# A nanobody on the strand surface of a bacterial SH3b protein

The nanobody in this study covered a patch of β-strands and adjoining loops on an SH3b domain-containing protein from Pseudomonadota. The surface was chemically mixed, with aliphatic and aromatic side chains lying among lysines and acidic residues.

Target sequence: MTIWRRALVALSLLSAAGAALAIDYRSVSVPAAILFDAPSLQGKKLYLIKAQTPVEVVVKLDGWFKVRDAEGTLAWIESRSIGERRTLVVTASKAEVRQSDKPESPVLAELEKWVAVDFIESASPGWAKVRHRDGATGFIRSTQVWGL

Starting nanobody: QVQLVESGGGLVQAGGSLRLSCAVSGRTDSIDAVGWFRQAPGKEREFVATIGWSVGIPLYADSVKGRFTISRDTAKNMVFLQMNSLKIEDTALYYCAVSAGGYGLKVDREDHYNYWGQGTQVTVSS

The two are predicted to dock like this:
């Protein structure tokens, strides 16, 4: 076996490792939805979540997603309640939305814990561009939110 | 801003019924959910029931399922808690709470509600 074949095998393993799946972040697309302990309407109702709530989809079944929330709780939700729009939720006691992705830029708004915002795009490392439901856009520190 | 006024509390014998009301006023166009919480003497405040505002989906704490019913009248901005088969353990100060303006995620969690009433006392005697 030649050095190139060994290099190709190593490169393939690195490529497979480098192709690890991104986290599947989505959000609640209905006004409210029930989380269940099983993928069934006959399952135990655990809690209710609101529109715009971010979730991580970890298992997909026909008509059902198993999701993880910002607090790490796993539960089942009807897939029809989940859209593909990404949102973030504030997990710090307060989060600042700034004019630019720099810590010295002016603060445009302060968000309380558990406020959800639309995710627009990643910005400089440690920052995300977001849109509040009132239409305002700005930049938030990734350490202050969940859903990245 | 949202203001909340609870009413309908009182003294009732075990096995009896009460109906609590919550009048919601102010900026009611952004209400996501309305819930009831209660605090018994010497205990932390706990979830009782909640209802999604626009869809009317209810959720109940296990301790009240089958005995309590939450409902709402969106035209009158009212929420009701019908409490049947009351137990001594149901004695508490009952709070109405609103989650509005996109605040909060889980509507069974008190820290996910941004507006609160002053509470109405329910006392169940043996």
């Amino acid at each position: 076996m030649t050095i190139w074949r060994r290099a190709l095998v190593a490169l393939s393993l690195l490529s497979a490792a480098g192709a690890a799946l991104a986290i599947d972040y989505r959000s609640v697309s209905v006004p409210a939805a029930i989380l269940f302990d099983a993928p069934s309407l006959q399952g135990k109702k655990l809690y209710l979540i609101k529109a715009q709530t971010p979730v991580e989809v970890v298992v997909k079944l026909d008509g059902w997603f198993k999701v993880r929330d910002a607090e790490g709780t796993l539960a089942w939700i009807e897939s029809r309640s989940i859209g593909e729009r990404r949102t973030l939720v504030v997990t710090a006691s307060k989060a600042e939305v700034r004019q630019s992705d720099k810590p010295e830029s002016p603060v445009l708004a302060e968000l309380e814990k558990w406020v959800a915002v639309d995710f627009i795009e990643s910005a400089s490392p440690g920052w995300a561009k977001v849109r509040h439901r009132d239409g305002a856009t700005g930049f938030i520190r990734s350490t202050q939110v969940w859903g990245l | 801003q949202v203001q909340l006024v609870e009413s309908g509390g009182g003294l009732v014998q075990a096995g009896g019924s009460l109906r609590l009301s919550c009048a919601v006023s102010g900026r009611t166009d952004s209400i996501d959910a309305v819930g009831w919480f209660r605090q018994a003497p010497g205990k932390e405040r706990e979830f009782v029931a909640t209802i999604g505002w626009s869809v009317g989906i209810p959720l109940y704490a296990d301790s009240v399922k089958g005995r309590f019913t939450i409902s709402r009248d969106t035209a009158k901005n009212m929420v009701f808690l019908q409490m049947n088969s009351l137990k001594i353990e149901d004695t508490a100060l009952y709070y109405c709470a609103v989650s509005a303006g996109g605040y909060g995620l889980k509507v069974d969690r008190e820290d996910h509600y941004n507006y609160w009433g002053q509470g109405t006392q329910v006392t169940v005697s043996s």

Residues are numbered sequentially along each chain, not by an antibody scheme. At the outset, the binder's CDR2 loop rested on target Pro31, Ile34, Lys45, Tyr47 and Leu48. Its CDR3 loop touched target Leu48, Lys50 and Trp114 and formed salt bridges with Asp69 and Glu71, while binder Asp32 in CDR1 paired with target Lys50.

Every structure and outcome here came from computational prediction, and none was measured in a laboratory. Each mutant was made from, and compared with, the best design up to that point, called the reference. All substitutions were in the binder.

## 1. G52D/Y103P

G52D in CDR2 and Y103P in CDR3 together strengthened the modelled interaction, and both were carried forward. Gly52 had only grazed target Leu48, whereas aspartate reached Ala32. Proline gave up the tyrosine's packing against target Glu112, and backbone hydrogen bonds from binder positions 103 and 104 to target Lys50 disappeared. The contacts did not readily explain the gain. An acid near Lys50 or a stiffer CDR3 may have helped.

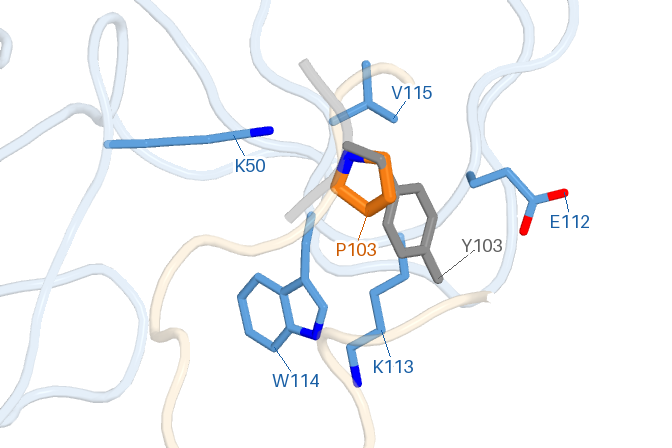
Y103P near target Lys50, Glu112 and Trp114, with the old side chain in gray, the new one in orange and target residues in blue. Dashes in these pictures mark polar contacts in a single prediction; the description keeps to bonds found in a majority of the models.

## 2. D52K

The D52K mutant scored far below the reference and was discarded. Aspartate had rested against target Ala32, but the lysine variant could not be placed reliably on the target. The charge reversal may have brought a long, positive side chain too close to target Lys50.

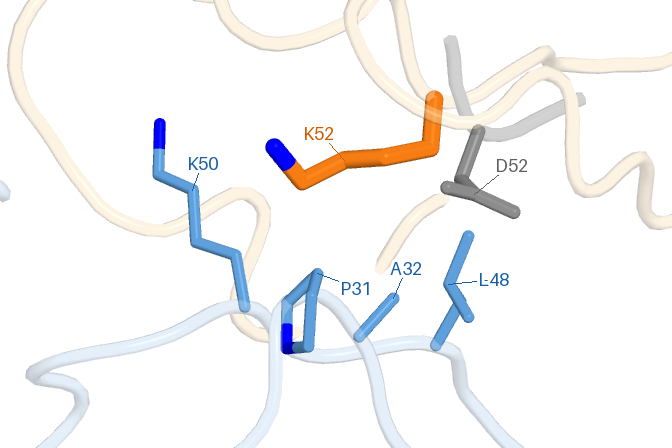
D52K with target Pro31, Ala32, Leu48 and Lys50.

## 3. I57S

With I57S in CDR2, the nanobody was predicted to bind more weakly, so isoleucine stayed. It had lain against target Ile34 and Leu48, whereas serine scarcely reached Leu48. Binder Leu59 also lost its contact with target Lys45. A small polar side chain probably covered this hydrophobic patch poorly.

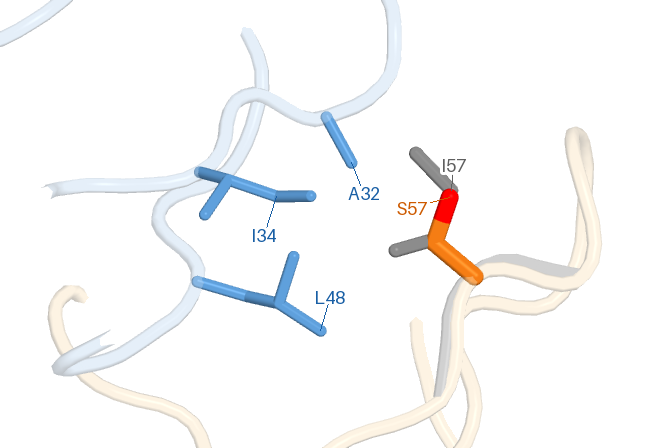
I57S beside target Ala32, Ile34 and Leu48.

## 4. V55T/L105A

V55T/L105A scored about level with the reference, which was retained. In CDR2, threonine kept the contact that the similarly shaped valine had made with target Pro31. In CDR3, alanine replaced the leucine's packing against target Thr53 and Trp114 with only glancing contacts. Leu105 therefore seemed to contribute little, unless the substitutions offset each other.

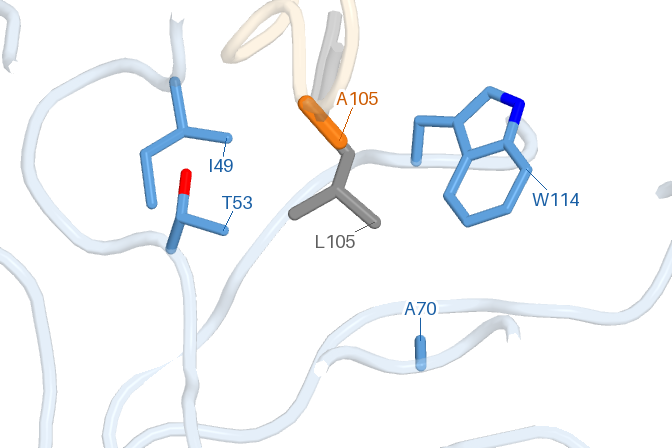
L105A among target Ile49, Thr53, Ala70 and Trp114.

## 5. D32Q/V107M

The modelled interaction weakened with D32Q/V107M, and the pair was dropped. Neutral Gln32 exchanged the salt bridge to target Lys50 for packing and a backbone hydrogen bond. In CDR3, Met107 kept the valine's contact with target Leu48, added a main-chain hydrogen bond to it, and reached Lys50. The lost ion pair or the longer, more flexible methionine could have outweighed these additions, but the effects were not separated.

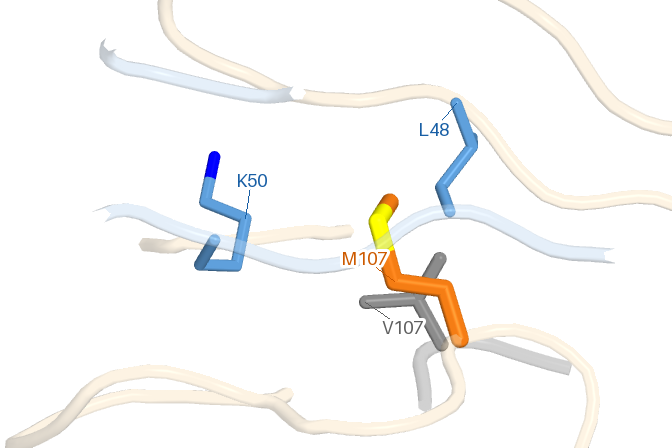
V107M next to target Leu48 and Lys50.

## 6. T50L/H112M

T50L/H112M left predicted binding essentially unchanged and was not adopted. Binder Thr50 in CDR2 had brushed target Leu48, and leucine made no persistent contact. In CDR3, Met112 leaned on target Trp114 as histidine had, while binder Leu105 gained contact with target Asp69. Either side chain apparently sufficed against the tryptophan.

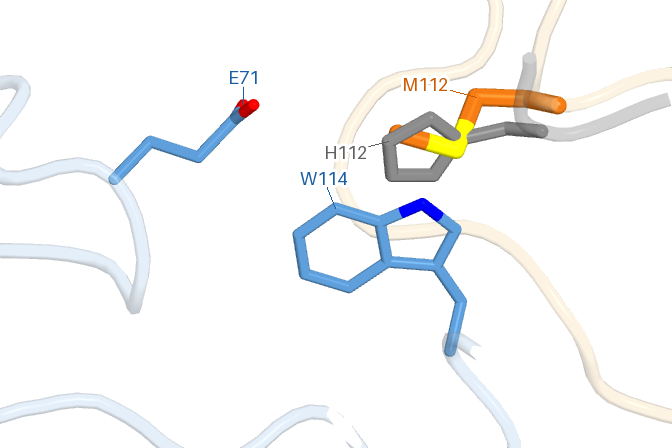
H112M with target Glu71 and Trp114.

## 7. D32Y/G104H

Combining D32Y with G104H made no appreciable difference to the modelled interaction, and the reference stood. Tyr32 lost the salt bridge to target Lys50 but lay along Leu48, Ile49 and Lys50, hydrogen bonding to the backbone there. In CDR3, where Gly104 had hardly touched the target, histidine met target Tyr47 and Thr73 and hydrogen bonded to Asp69. The new contacts may merely have repaid the costs of losing an ion pair and burying polar groups.

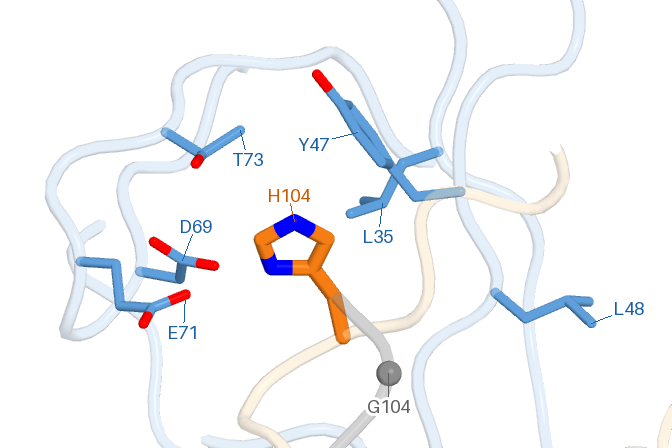
G104H near target Tyr47, Asp69 and Thr73, with the old binder superimposed on the new pose.

## 8. T50Y/S54L

The CDR2 mutant T50Y/S54L scored below the reference and was set aside. Tyr50 pressed against target Leu48, which threonine had only skimmed, and Leu54 lost the serine's faint contact with target Pro31. Binder Asp32 gained a salt bridge to target Arg133, but binder Ile57 and Leu59 came away from target Ile34 and Lys45, respectively. The added bulk may have displaced CDR2 from its hydrophobic patch.

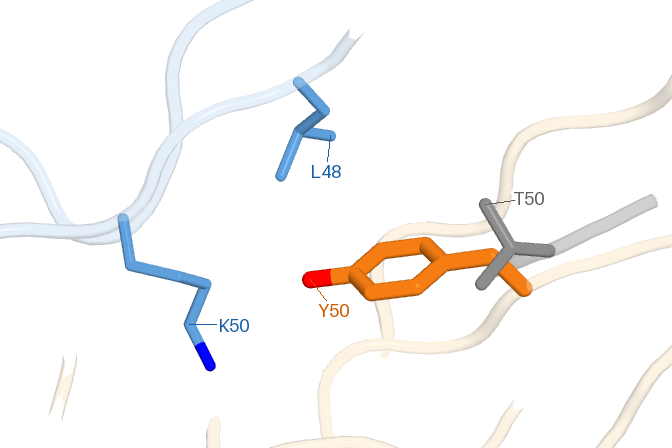
T50Y beside target Leu48 and Lys50.

## 9. P58A/G104Y/L105I/V107T

P58A/G104Y/L105I/V107T was predicted to bind more tightly and became the reference. Where glycine had offered almost nothing, Tyr104 settled against target Thr53, Ala70, Val89 and Trp114, hydrogen bonded to Glu71, and paired its backbone with that of Trp114. Binder residue 105, now isoleucine, shifted from target Thr53 and Trp114 to Lys50. Thr107 kept the valine's contact with target Leu48 and added a hydrogen bond to its backbone. In CDR2, position 58 stayed out of the interface, while Ser54 gained a hydrogen bond to target Lys50.

Tyrosine plausibly suited its site because it offered a ring to the nonpolar residues and a hydroxyl to the acidic edge. The gain, however, belonged to the substitutions as a group.

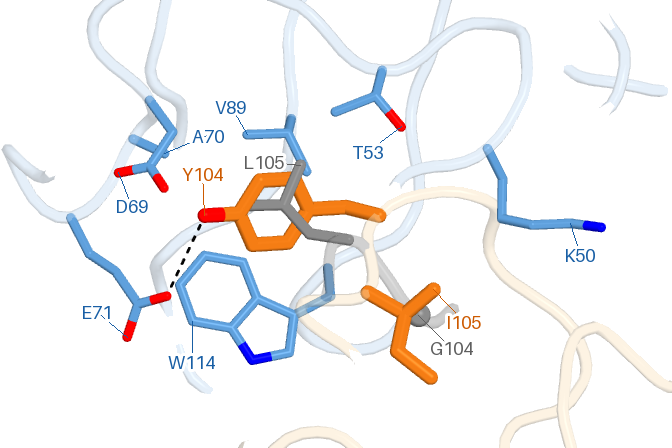
G104Y and L105I among target Lys50, Thr53, Glu71, Val89 and Trp114.

## 10. D52T/G101S/K106N/R109P

D52T/G101S/K106N/R109P made the modelled interaction much weaker and was rejected. In the reference, binder Asp52 now formed a salt bridge with target Lys50, which threonine could not preserve. In CDR3, Lys106 had paired with target Asp69 and Glu71, hydrogen bonded to Thr73 and lain against Tyr47, whereas asparagine made only faint contacts. Pro109 lost the arginine's salt bridge to target Glu71, and binder position 101 stayed peripheral.

Hydrogen bonds from binder Ser54 and Pro103 also vanished, although binder Asp32 regained its ion pair with target Lys50. Loss of charge complementarity was the likeliest cause of the decline.

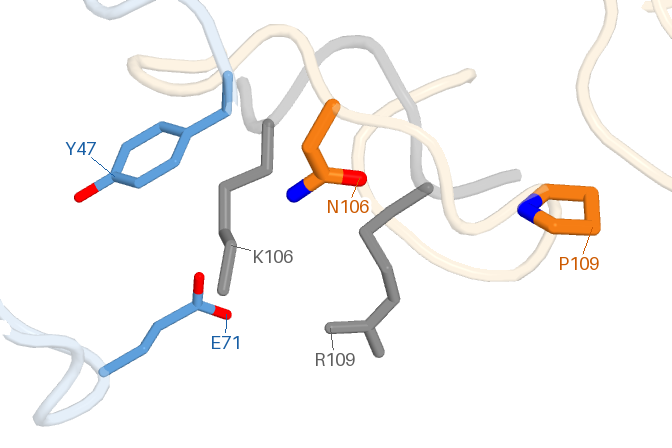
K106N and R109P near target Tyr47 and Glu71, with the old binder superimposed on the new pose.

## 11. D32E/Y104H

Predicted binding held steady with D32E/Y104H, and the reference was kept. Glu32 retained the backbone hydrogen bond to target Lys50 and added packing and a salt bridge. His104 preserved the tyrosine's contacts with target Thr53, Val89 and Trp114, including the backbone pairing, but lost the hydrogen bond to Glu71. A smaller aromatic ring seemed acceptable, although a gain at binder position 32 could have masked a loss.

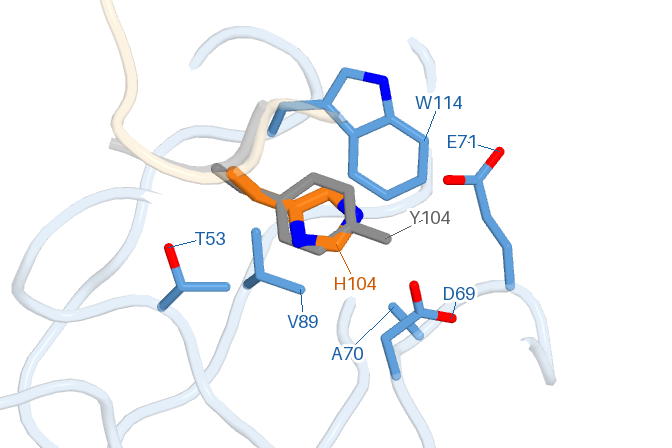
Y104H among target Thr53, Asp69, Glu71, Val89 and Trp114.

## 12. D32N/D52N/P103G/Y104I

Weaker binding was predicted for D32N/D52N/P103G/Y104I, which went no further. Asn32 still hydrogen bonded to target Lys50, while Asn52 stayed against target Ala32 but lost the salt bridge. Gly103 gave up the proline's packing against target Gln52, Val115 and Ala116 and its hydrogen bond to Thr53, pairing with the Trp114 backbone instead. Ile104 hardly engaged the site that tyrosine had filled, and binder Ser54 and Thr107 lost their hydrogen bonds. The missing charge, a looser loop and the absent ring could each have contributed.

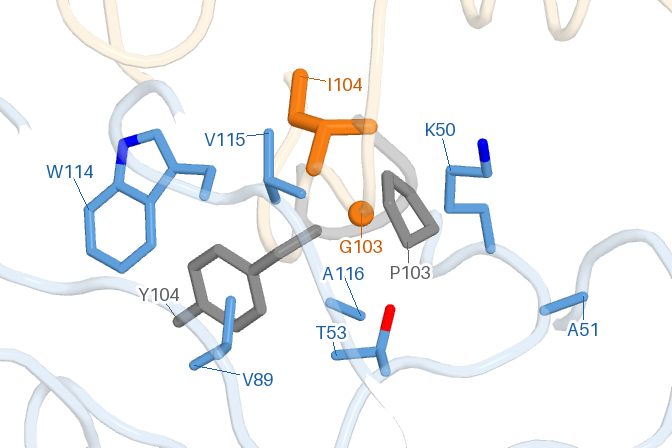
Y104I and P103G near target Thr53, Val89, Trp114, Val115 and Ala116.

## 13. D52T/G102V

D52T/G102V scored far below the reference and was discarded. Thr52 lost the salt bridge to target Lys50 and most of the contact with Ala32, while position 102 in CDR3 touched the target only lightly with either residue. As in mutant 10, binder Asp32 formed an ion pair with target Lys50, and binder Ser54 and Pro103 lost their hydrogen bonds. The repeated pattern pointed to the shared D52T, although valine could also have strained a backbone suited to glycine.

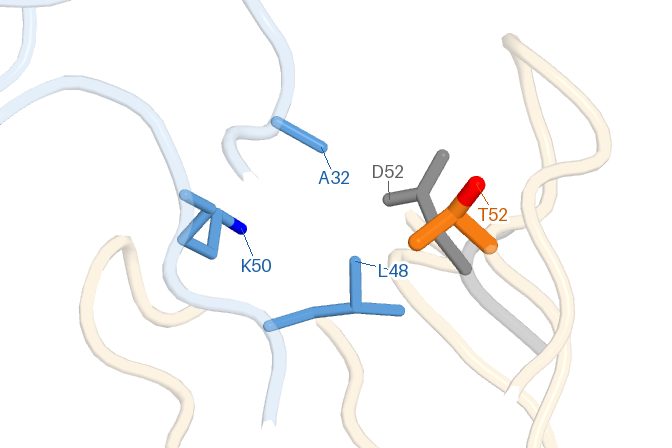
D52T beside target Ala32, Leu48 and Lys50.

## 14. D32Q

On its own, D32Q strengthened the modelled interaction, and this mutant became the reference. Glutamine made the same backbone hydrogen bond to target Lys50 as aspartate, so the contacts did not explain the gain. In mutant 5, this substitution had come with V107M and had removed a salt bridge. Here binder Asp52 already paired with the lysine, which may have made the charge at position 32 dispensable.

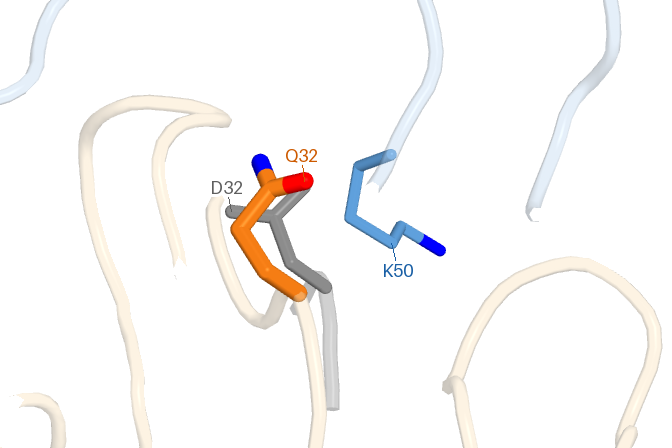
D32Q next to target Lys50.

## 15. L59T/G102S/P103V/Y104N

L59T/G102S/P103V/Y104N was predicted to bind far more weakly and was not retained. Thr59 kept the leucine's contacts with target Tyr47 and Leu48 but lost Ile34 and Lys45. Ser102 remained marginal, and Val103 lost the proline's hydrogen bond to target Thr53 and its close fit against Val115 and Ala116. Asn104 reached target Thr53 and Ala116 but left Asp69, Glu71, Val89 and Trp114. New backbone hydrogen bonds from binder Thr107 and Asp111 did not compensate, probably because both loops had lost nonpolar contact.

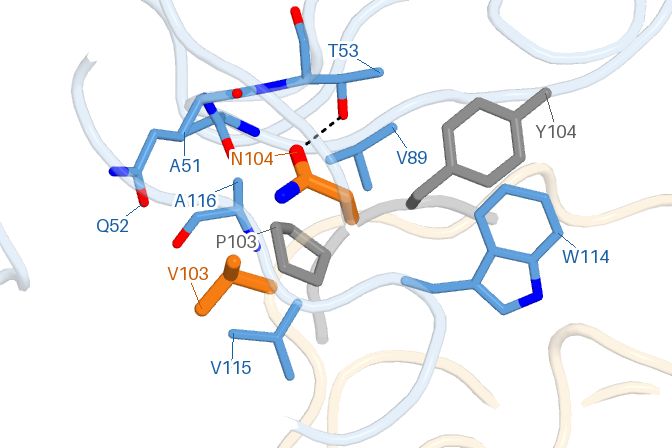
Y104N and P103V among target Thr53, Val89, Trp114, Val115 and Ala116.

## The final design and the preferences of the target

Mutant 14 was the best design overall. It carried D32Q/G52D/P58A/Y103P/G104Y/L105I/V107T, scored far above the starting nanobody, and had a confidently predicted interface.

Final nanobody: QVQLVESGGGLVQAGGSLRLSCAVSGRTDSIQAVGWFRQAPGKEREFVATIDWSVGIALYADSVKGRFTISRDTAKNMVFLQMNSLKIEDTALYYCAVSAGGPYIKTDREDHYNYWGQGTQVTVSS

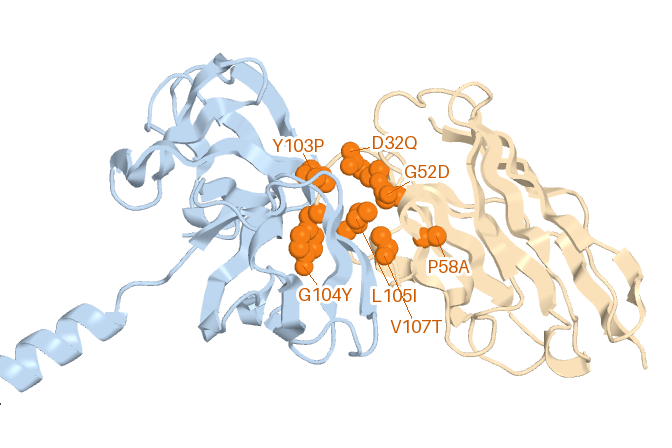
The final complex, with the target in pale blue, the binder in pale orange and the side chains that differ from the start as orange spheres.

The predictions favored a binder that matched the target's charges locally. Target Lys50 was met by an aspartate at binder position 52, supported by hydrogen bonds from Ser54 and the backbone of Gln32. Target Asp69 and Glu71 were met by a lysine at binder position 106.

Nonpolar contact was favored in both main loops. In CDR2, the large aliphatic Ile57 and Leu59 covered target Ile34 and Leu48. In CDR3, the preferred arrangement placed Pro103 against target Val115 and Ala116, and a polar aromatic residue at 104 against target Thr53, Val89 and Trp114. Tyrosine there also reached the target's acidic loop, while binder Thr107 held the backbone of target Leu48.

The clearest things to avoid, each tested alone, were lysine at binder position 52 and serine at 57. Combined substitutions also argued against neutralizing Asp52, removing the positive charges at 106 and 109, adding bulk at 50 and 54 together, and replacing both the proline at 103 and the ring at 104. New contacts elsewhere did not rescue predicted binding in these mutants.